The target is a bacterial NAD(P)H-binding protein of the PF13460 domain family.

Target sequence: MEHLANILANKNTRLLVVGGAGSLYTDESLTTQLFTTPDFPTDYYPIASNAAKGLDVLRKRNDVKWTYVSPAAEFEYDWERKGEYQLAGEVFTVNAEGKSELSYADYAIAMVDEAEKGNHINQRISVLWK

Starting nanobody, numbered sequentially along the chain: QVKLQQSGGGLVQPGGSLRLSCAASESISNVIRAGWYRQAPGNQRELVATILFDTFAKYADSVKGRFTISRDNAKNTVYLQMNNLEPGDTAVYYCNLRTFFGRRPREEYWGQGTQVTVSS

Computed backbone of the complex, before any changes:
Amino acid sequence: MEHLANILANKNTRLLVVGGAGSLYTDESLTTQLFTTPDFPTDYYPIASNAAKGLDVLRKRNDVKWTYVSPAAEFEYDWERKGEYQLAGEVFTVNAEGKSELSYADYAIAMVDEAEKGNHINQRISVLWK
Amino acid sequence: QVKLQQSGGGLVQPGGSLRLSCAASESISNVIRAGWYRQAPGNQRELVATILFDTFAKYADSVKGRFTISRDNAKNTVYLQMNNLEPGDTAVYYCNLRTFFGRRPREEYWGQGTQVTVSS
């Protein structure tokens, strides 16, 4: 991450990053990240920890136009395209059914929408099905 | 294959309490989501409660403040504590688990159902 940020420093190019859900915060205090909680899935921790480090690098950069896009907790390749996603911010969000789900297909739609008309410059956003 | 064994249902008077149990045949340390659903005769199955990461609980409006979902990973068991029961809570209750590691085969596992009857 750091090398890519150095290359893009002070350029008009946007950097859109496929992020991880583990660095989302548990509440509005923005103090505790999901992957640091004791009940976080043990097999997911190494991936989530590494993805969080990438975000930490970007947060220190004001000279790069970055957007870090965190998927849902349940993020599946072979799930259908629904065409109905919602955006959230730094806090882990669930829908009315208490679920955090997203297909790769709908994540791709959200990334294209952000690239074409989004303006979440130097922000982390998150994506989940409605 | 994870198997879910439910227990703890039965007949109770209005205002009473029950605790439903859902015991998994394997470790639940990699379970992302646990839930409880219910179905009364002639109705569709409805959500009662879910919990993600043992931290983010969500409840149907009809049960908020009365029901509590929880997990005990050491016992491989998910619970639904039901307090101040009403006749409208009469239904068959089903537990549901969703595991994280997406190797084959798995997605969601369902318990066999437990009858809860609230009657004076």

All structures and outcomes here are model predictions, untested by experiment.

## Positions 32, 98 and 100

Is I32V+R98Y+F100D likely to strengthen binding? No, it probably weakens it, and the variant cannot be placed reliably. In the parent sequence, binder Ile32 touches target Glu74, Arg98 forms salt bridges to Glu74 and Glu76, and Phe100 rests against Tyr44. Removing a positive charge and adding a negative one may suit this acidic surface poorly, though no mutation is isolated.

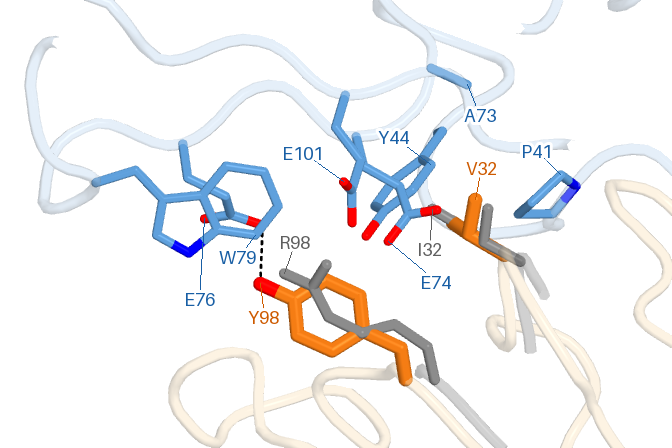
R98Y and I32V near target Glu74, Glu76 and Trp79, with old side chains gray, new ones orange and target residues blue. These views use one predicted model apiece and draw its polar contacts as dashes; the text goes by what most predictions agree on, which may be fewer bonds.

## Position 30

Is the N30D variant going to bind the target worse? Yes, worse by prediction, with no dependable binding arrangement. Asn30 in CDR1 donates hydrogen bonds around target Thr42 and Asp43. Aspartate lacks that donor group and probably repels Asp43.

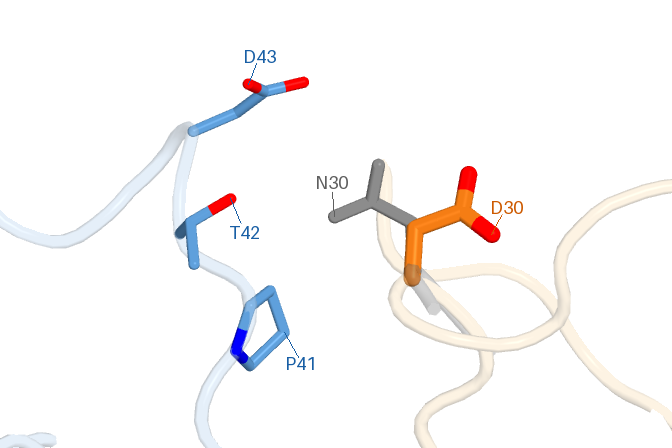
N30D beside target Pro41, Thr42 and Asp43.

## Positions 29, 50 and 56

Does S29R+T50S+F56M weaken or strengthen the binder's grip? It is predicted to weaken it, and the model settles on no clear complex. Binder Ser29 only grazes the target, Thr50 hydrogen-bonds to the backbone of target Glu97, and Phe56 lies against Thr26, Leu34 and Phe92. Losing the ring may matter, but the effects cannot be separated.

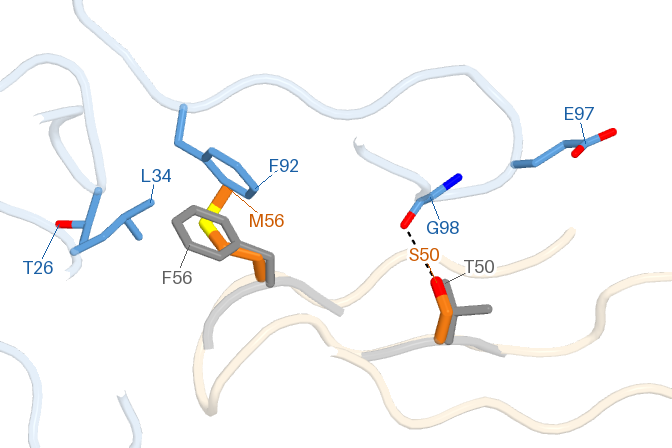
F56M and T50S near target Thr26, Leu34, Phe92 and Glu97.

## Position 102

Does G102V hurt or help binding? It helps, the model predicts, and joins the parent sequence. Gly102 in CDR3 has no lasting contact, whereas valine nestles against the target's helical Asp43, Tyr44 and Ile47 and makes a backbone hydrogen bond to Asp43. A small branched side chain apparently covers unused surface. Binder Ile32 also gains contact with target Pro41 and Ala73, although Asn30 and Thr50 each give up a hydrogen bond.

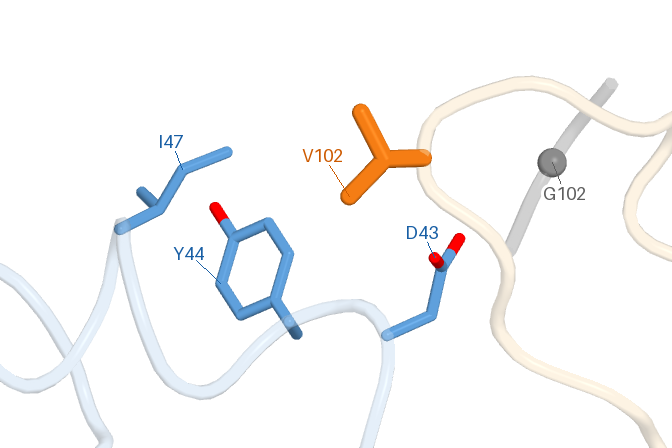
G102V by target Asp43, Tyr44 and Ile47, with the old binder laid onto the new pose.

## Position 103

Is it true that R103G binds more poorly than the parent sequence? Yes, according to the prediction. Binder Arg103 only brushes target Asp43, and glycine makes no steady contact. Hydrogen bonds from binder Ser29 and Asn30 to target Thr42 also disappear, so the cost may be indirect, through a looser CDR3 or less positive charge.

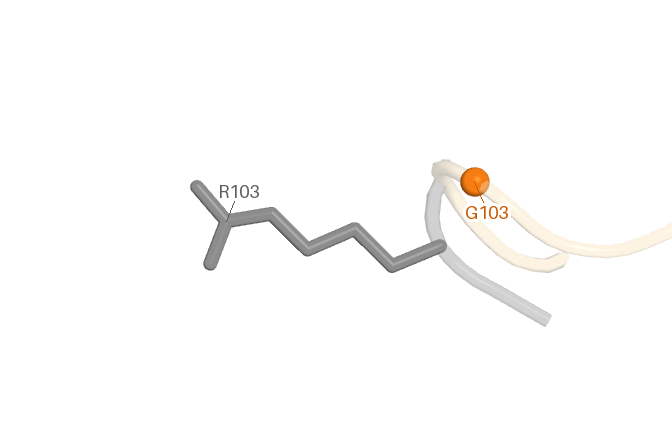
R103G, with no target residue close enough to be drawn.

## Position 33

Is R33T likely to strengthen binding? No, it probably weakens it. Arg33 in CDR1 forms salt bridges with Glu74 and Glu101 on the target's strands. Short, neutral threonine manages a hydrogen bond to Glu74 but cannot replace the charge pairing. Binder Ser29 and Asn30 also lose bonds to target Thr42, and new ones elsewhere evidently do not compensate.

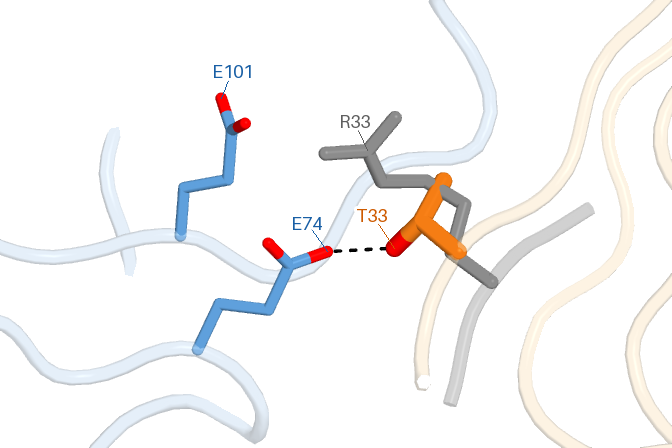
R33T beside target Glu74 and Glu101.

## Positions 30, 58 and 102

Will the N30Y+K58F+V102H variant bind worse? Yes, it is expected to. Binder Tyr30 forfeits the asparagine's hydrogen bonds to target Thr42 and Asp43, and His102 keeps Asp43 but loses Tyr44 and Ile47. Phe58 meets target Val94 and Gly98, leaving Ala96 and Glu97. The weakened hold on the helix is a plausible cause.

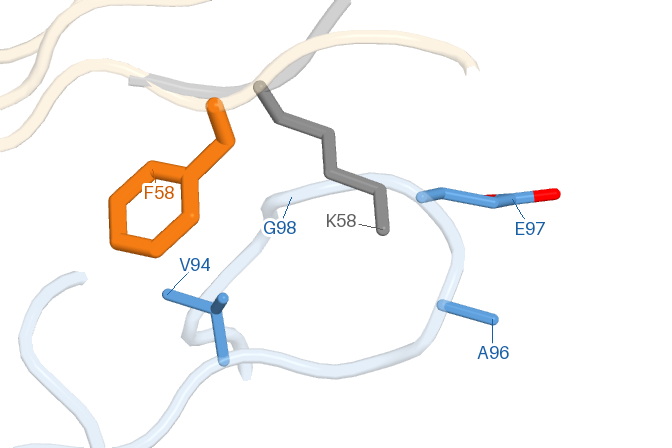
K58F near target Val94, Ala96, Glu97 and Gly98.

## Position 58

Does K58Y weaken or strengthen the grip? It strengthens the modelled grip and is carried forward. Lys58 in CDR2 lies along the target loop at Ala96, Glu97 and Gly98, while tyrosine covers Glu97 and Gly98. A flat ring may fit this loop better than a flexible chain. The contacts alone do not explain the gain, especially as binder Arg33 loses its salt bridge to target Glu101.

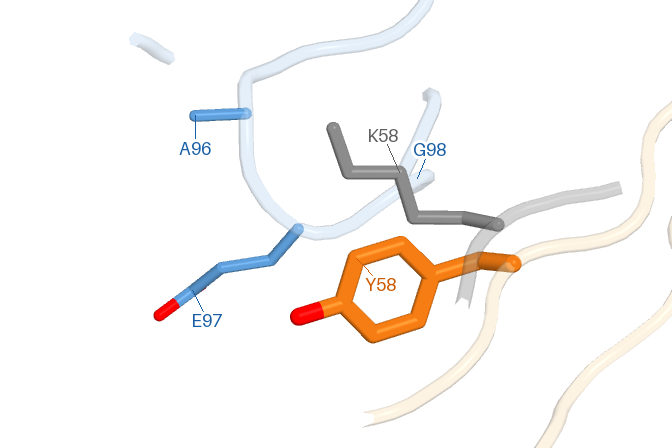
K58Y against target Ala96, Glu97 and Gly98.

## Positions 30, 53 and 58

Does N30V+F53W+Y58F hurt or help? It hurts predicted binding badly, and the binder shifts position. Its Val30 cannot make the asparagine's hydrogen bonds to target Thr42 and Asp43. Trp53 keeps Phe40, Pro41 and Ala73 but loses Leu34 and Phe92, perhaps because it is too bulky. Phe58 moves from Glu97 and Gly98 to Phe92 and Val94. Any of these could contribute.

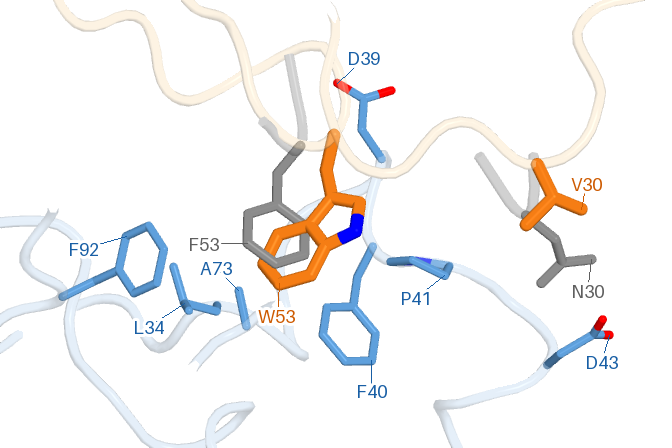
F53W and N30V near target Leu34, Phe40, Pro41, Asp43, Ala73 and Phe92.

## Position 56

Is it true that F56Y binds more poorly than the parent sequence? No, predicted binding is comparable, and Phe56 stays. In this CDR2 position, tyrosine keeps target Leu34 and Phe92, adds Val94 and hydrogen-bonds to the Thr26 backbone. The ring seems to do the work, with the hydroxyl perhaps only repaying the cost of leaving water.

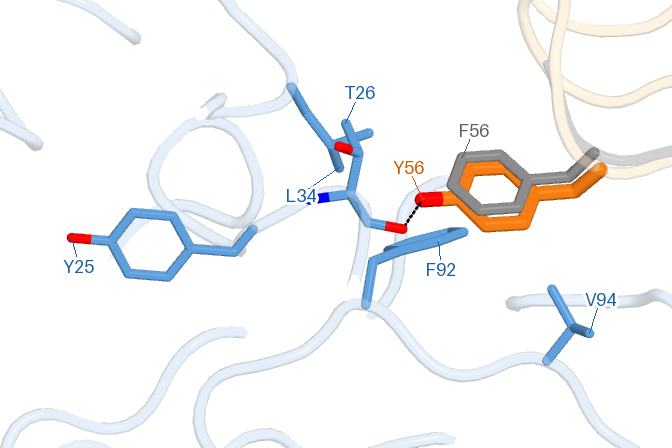
F56Y among target Thr26, Leu34, Phe92 and Val94.

## Position 58 again

Is Y58I likely to strengthen binding? No, it probably weakens it greatly. Like the binder's tyrosine, isoleucine touches target Glu97 and Gly98, and it adds Val94, so the contacts do not account for the drop. Its branched shape may sit poorly against this loop.

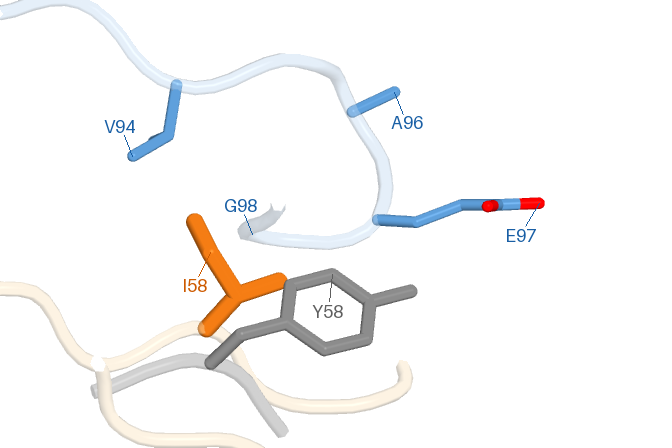
Y58I near target Val94, Ala96, Glu97 and Gly98.

## Positions 53 and 56

Is the F53D+F56H variant going to bind worse? Yes, far worse by prediction, with no trustworthy placement. Binder Phe53 occupies a hydrophobic patch of target Leu34, Phe40, Pro41, Ala73 and Phe92, and Phe56 covers its edge. Charged and polar replacements are probably costly to bury there.

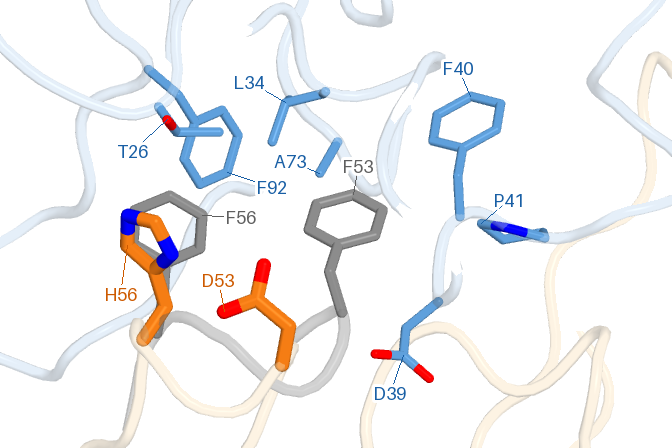
F53D and F56H near target Leu34, Phe40, Pro41 and Phe92, with the variant laid onto the earlier design's pose.

## Positions 52, 54 and 100

Does L52Y+D54G+F100R weaken or strengthen the grip? It is predicted to strengthen it, and all three mutations enter the parent sequence. In CDR2, Leu52 reaches only target Phe92, whereas tyrosine also meets Ala73, Val94 and Lys99 and hydrogen-bonds to Glu74 and the Ser100 backbone. Gly54 removes a negative charge beside target Asp39. In CDR3, Arg100 gives up the phenylalanine's contact with target Pro41 but adds a hydrogen bond to Tyr44. Better filling and better charge matching may both help, though neither is tested alone.

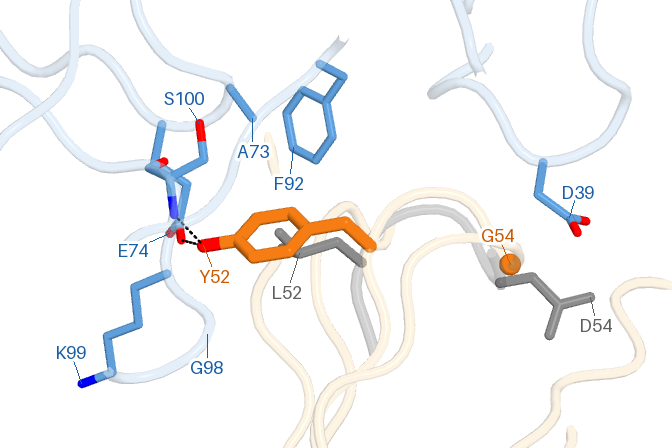
L52Y and D54G near target Asp39, Glu74, Phe92, Lys99 and Ser100.

## Positions 30 and 58

Does N30A+Y58D hurt or help? It hurts, by the model's estimate. Binder Ala30 loses the hydrogen bonds to the backbone of target Thr42 and Asp43. Tyr58, which now spans target Ala96 to Gly98 and bonds to the Ala96 backbone, becomes an aspartate touching only Gly98. Its charge may also be unwelcome near Glu97.

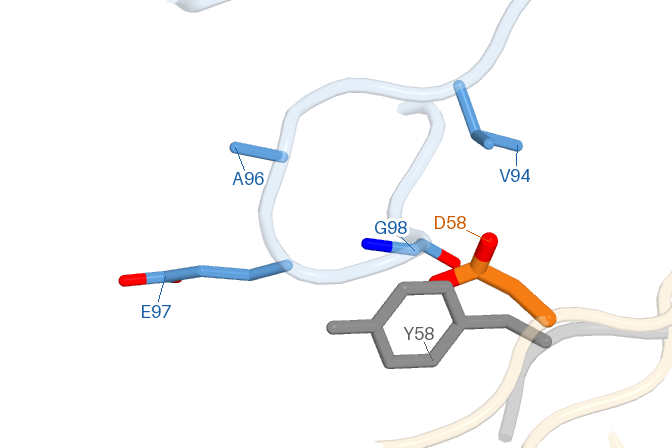
Y58D near target Val94, Ala96, Glu97 and Gly98.

## Positions 29, 32 and 58

Is it true that S29Y+I32H+Y58G binds more poorly than the parent sequence? Yes, that is the prediction. Binder Tyr29 keeps the backbone pairing with target Thr42 but loses the serine's other hydrogen bond. His32 retains Glu74 without the nonpolar Pro41 and Ala73, and Gly58 leaves the target loop almost uncovered. The losses probably add up.

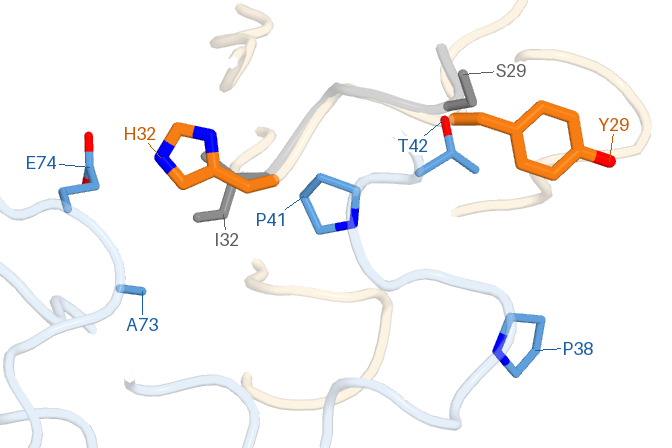
S29Y and I32H near target Pro41, Thr42, Ala73 and Glu74.

## Positions 29, 100 and 101

Is S29L+R100H+F101G likely to strengthen binding? No, it probably weakens it. Binder Leu29 loses the hydrogen bonds to target Thr42, the shorter His100 hardly reaches Tyr44, and Gly101 drops the phenylalanine's contact with Asp43. Binder Asn30 loses its bonds too, suggesting that CDR1 and CDR3 both loosen from the helix.

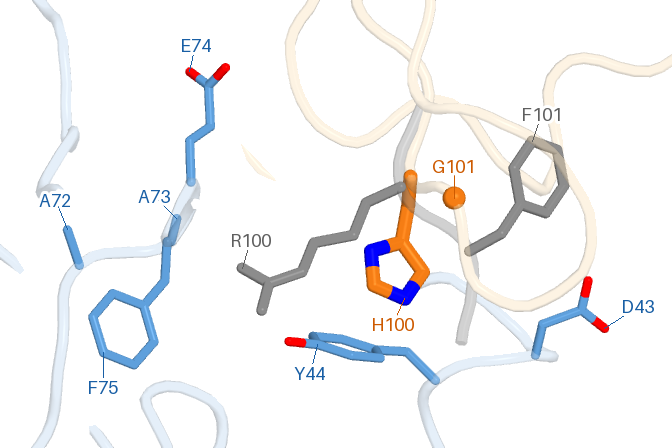
R100H and F101G near target Asp43, Tyr44 and Glu74.

## Positions 55 and 56

Will the T55V+F56Y variant bind worse? No, better by prediction, and both mutations are kept. In CDR2, Thr55 has no steady partner, while the similarly sized but nonpolar valine touches target Thr37. Tyr56 leaves Thr26 and Leu34 to lie along Phe92, Thr93 and Val94. F56Y alone was neutral earlier, which hints at a role for valine, but the parent sequence has since changed.

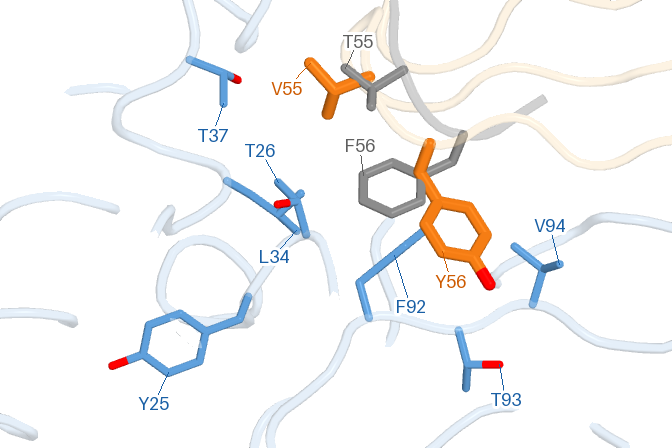
F56Y and T55V near target Thr37, Phe92, Thr93 and Val94.

## What does this target want from a binder?

The best design carries L52Y+D54G+T55V+F56Y+K58Y+F100R+G102V. It is predicted to bind far better than the start, with a confidently modelled interface.

Final sequence: QVKLQQSGGGLVQPGGSLRLSCAASESISNVIRAGWYRQAPGNQRELVATIYFGVYAYYADSVKGRFTISRDNAKNTVYLQMNNLEPGDTAVYYCNLRTRFVRRPREEYWGQGTQVTVSS

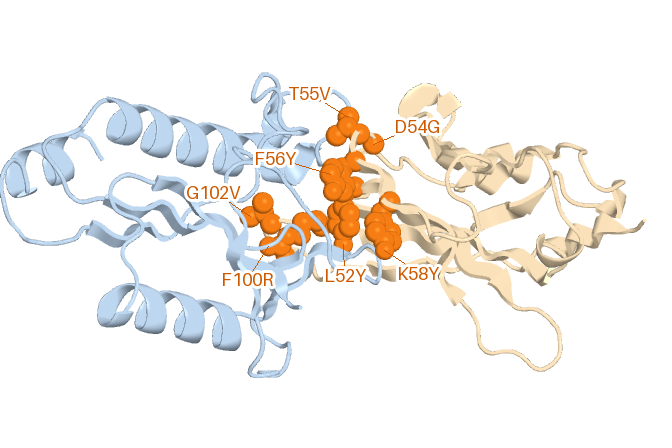
The final complex, with the target pale blue, the binder pale orange and side chains that differ from the start as orange spheres.

The predictions favor an aromatic CDR2. Binder Phe53 fills the hydrophobic patch around target Phe40 and Phe92, Tyr52 reaches Glu74 and Ser100, phenylalanine or tyrosine at 56 covers Phe92, and Tyr58 lies along the loop from Val94 to Gly98.

They also favor positive charge facing the acidic strands, where binder Arg33, Arg98 and Arg100 pair with target Glu74, Glu76 and Glu101. Arg103 is worth keeping despite its slight contact. At the helix, they favor compact hydrogen-bonding residues at binder positions 29 and 30, nonpolar Ile32 beside target Pro41, and Val102 against Tyr44 and Ile47.

The clearest things to avoid are aspartate at binder position 30, isoleucine at 58 and the loss of either arginine at 33 or 103. On evidence from combined mutations only, the predictions also disfavor polar replacements for the rings at 53 and 56, tryptophan at 53, and further negative charge facing this acidic surface.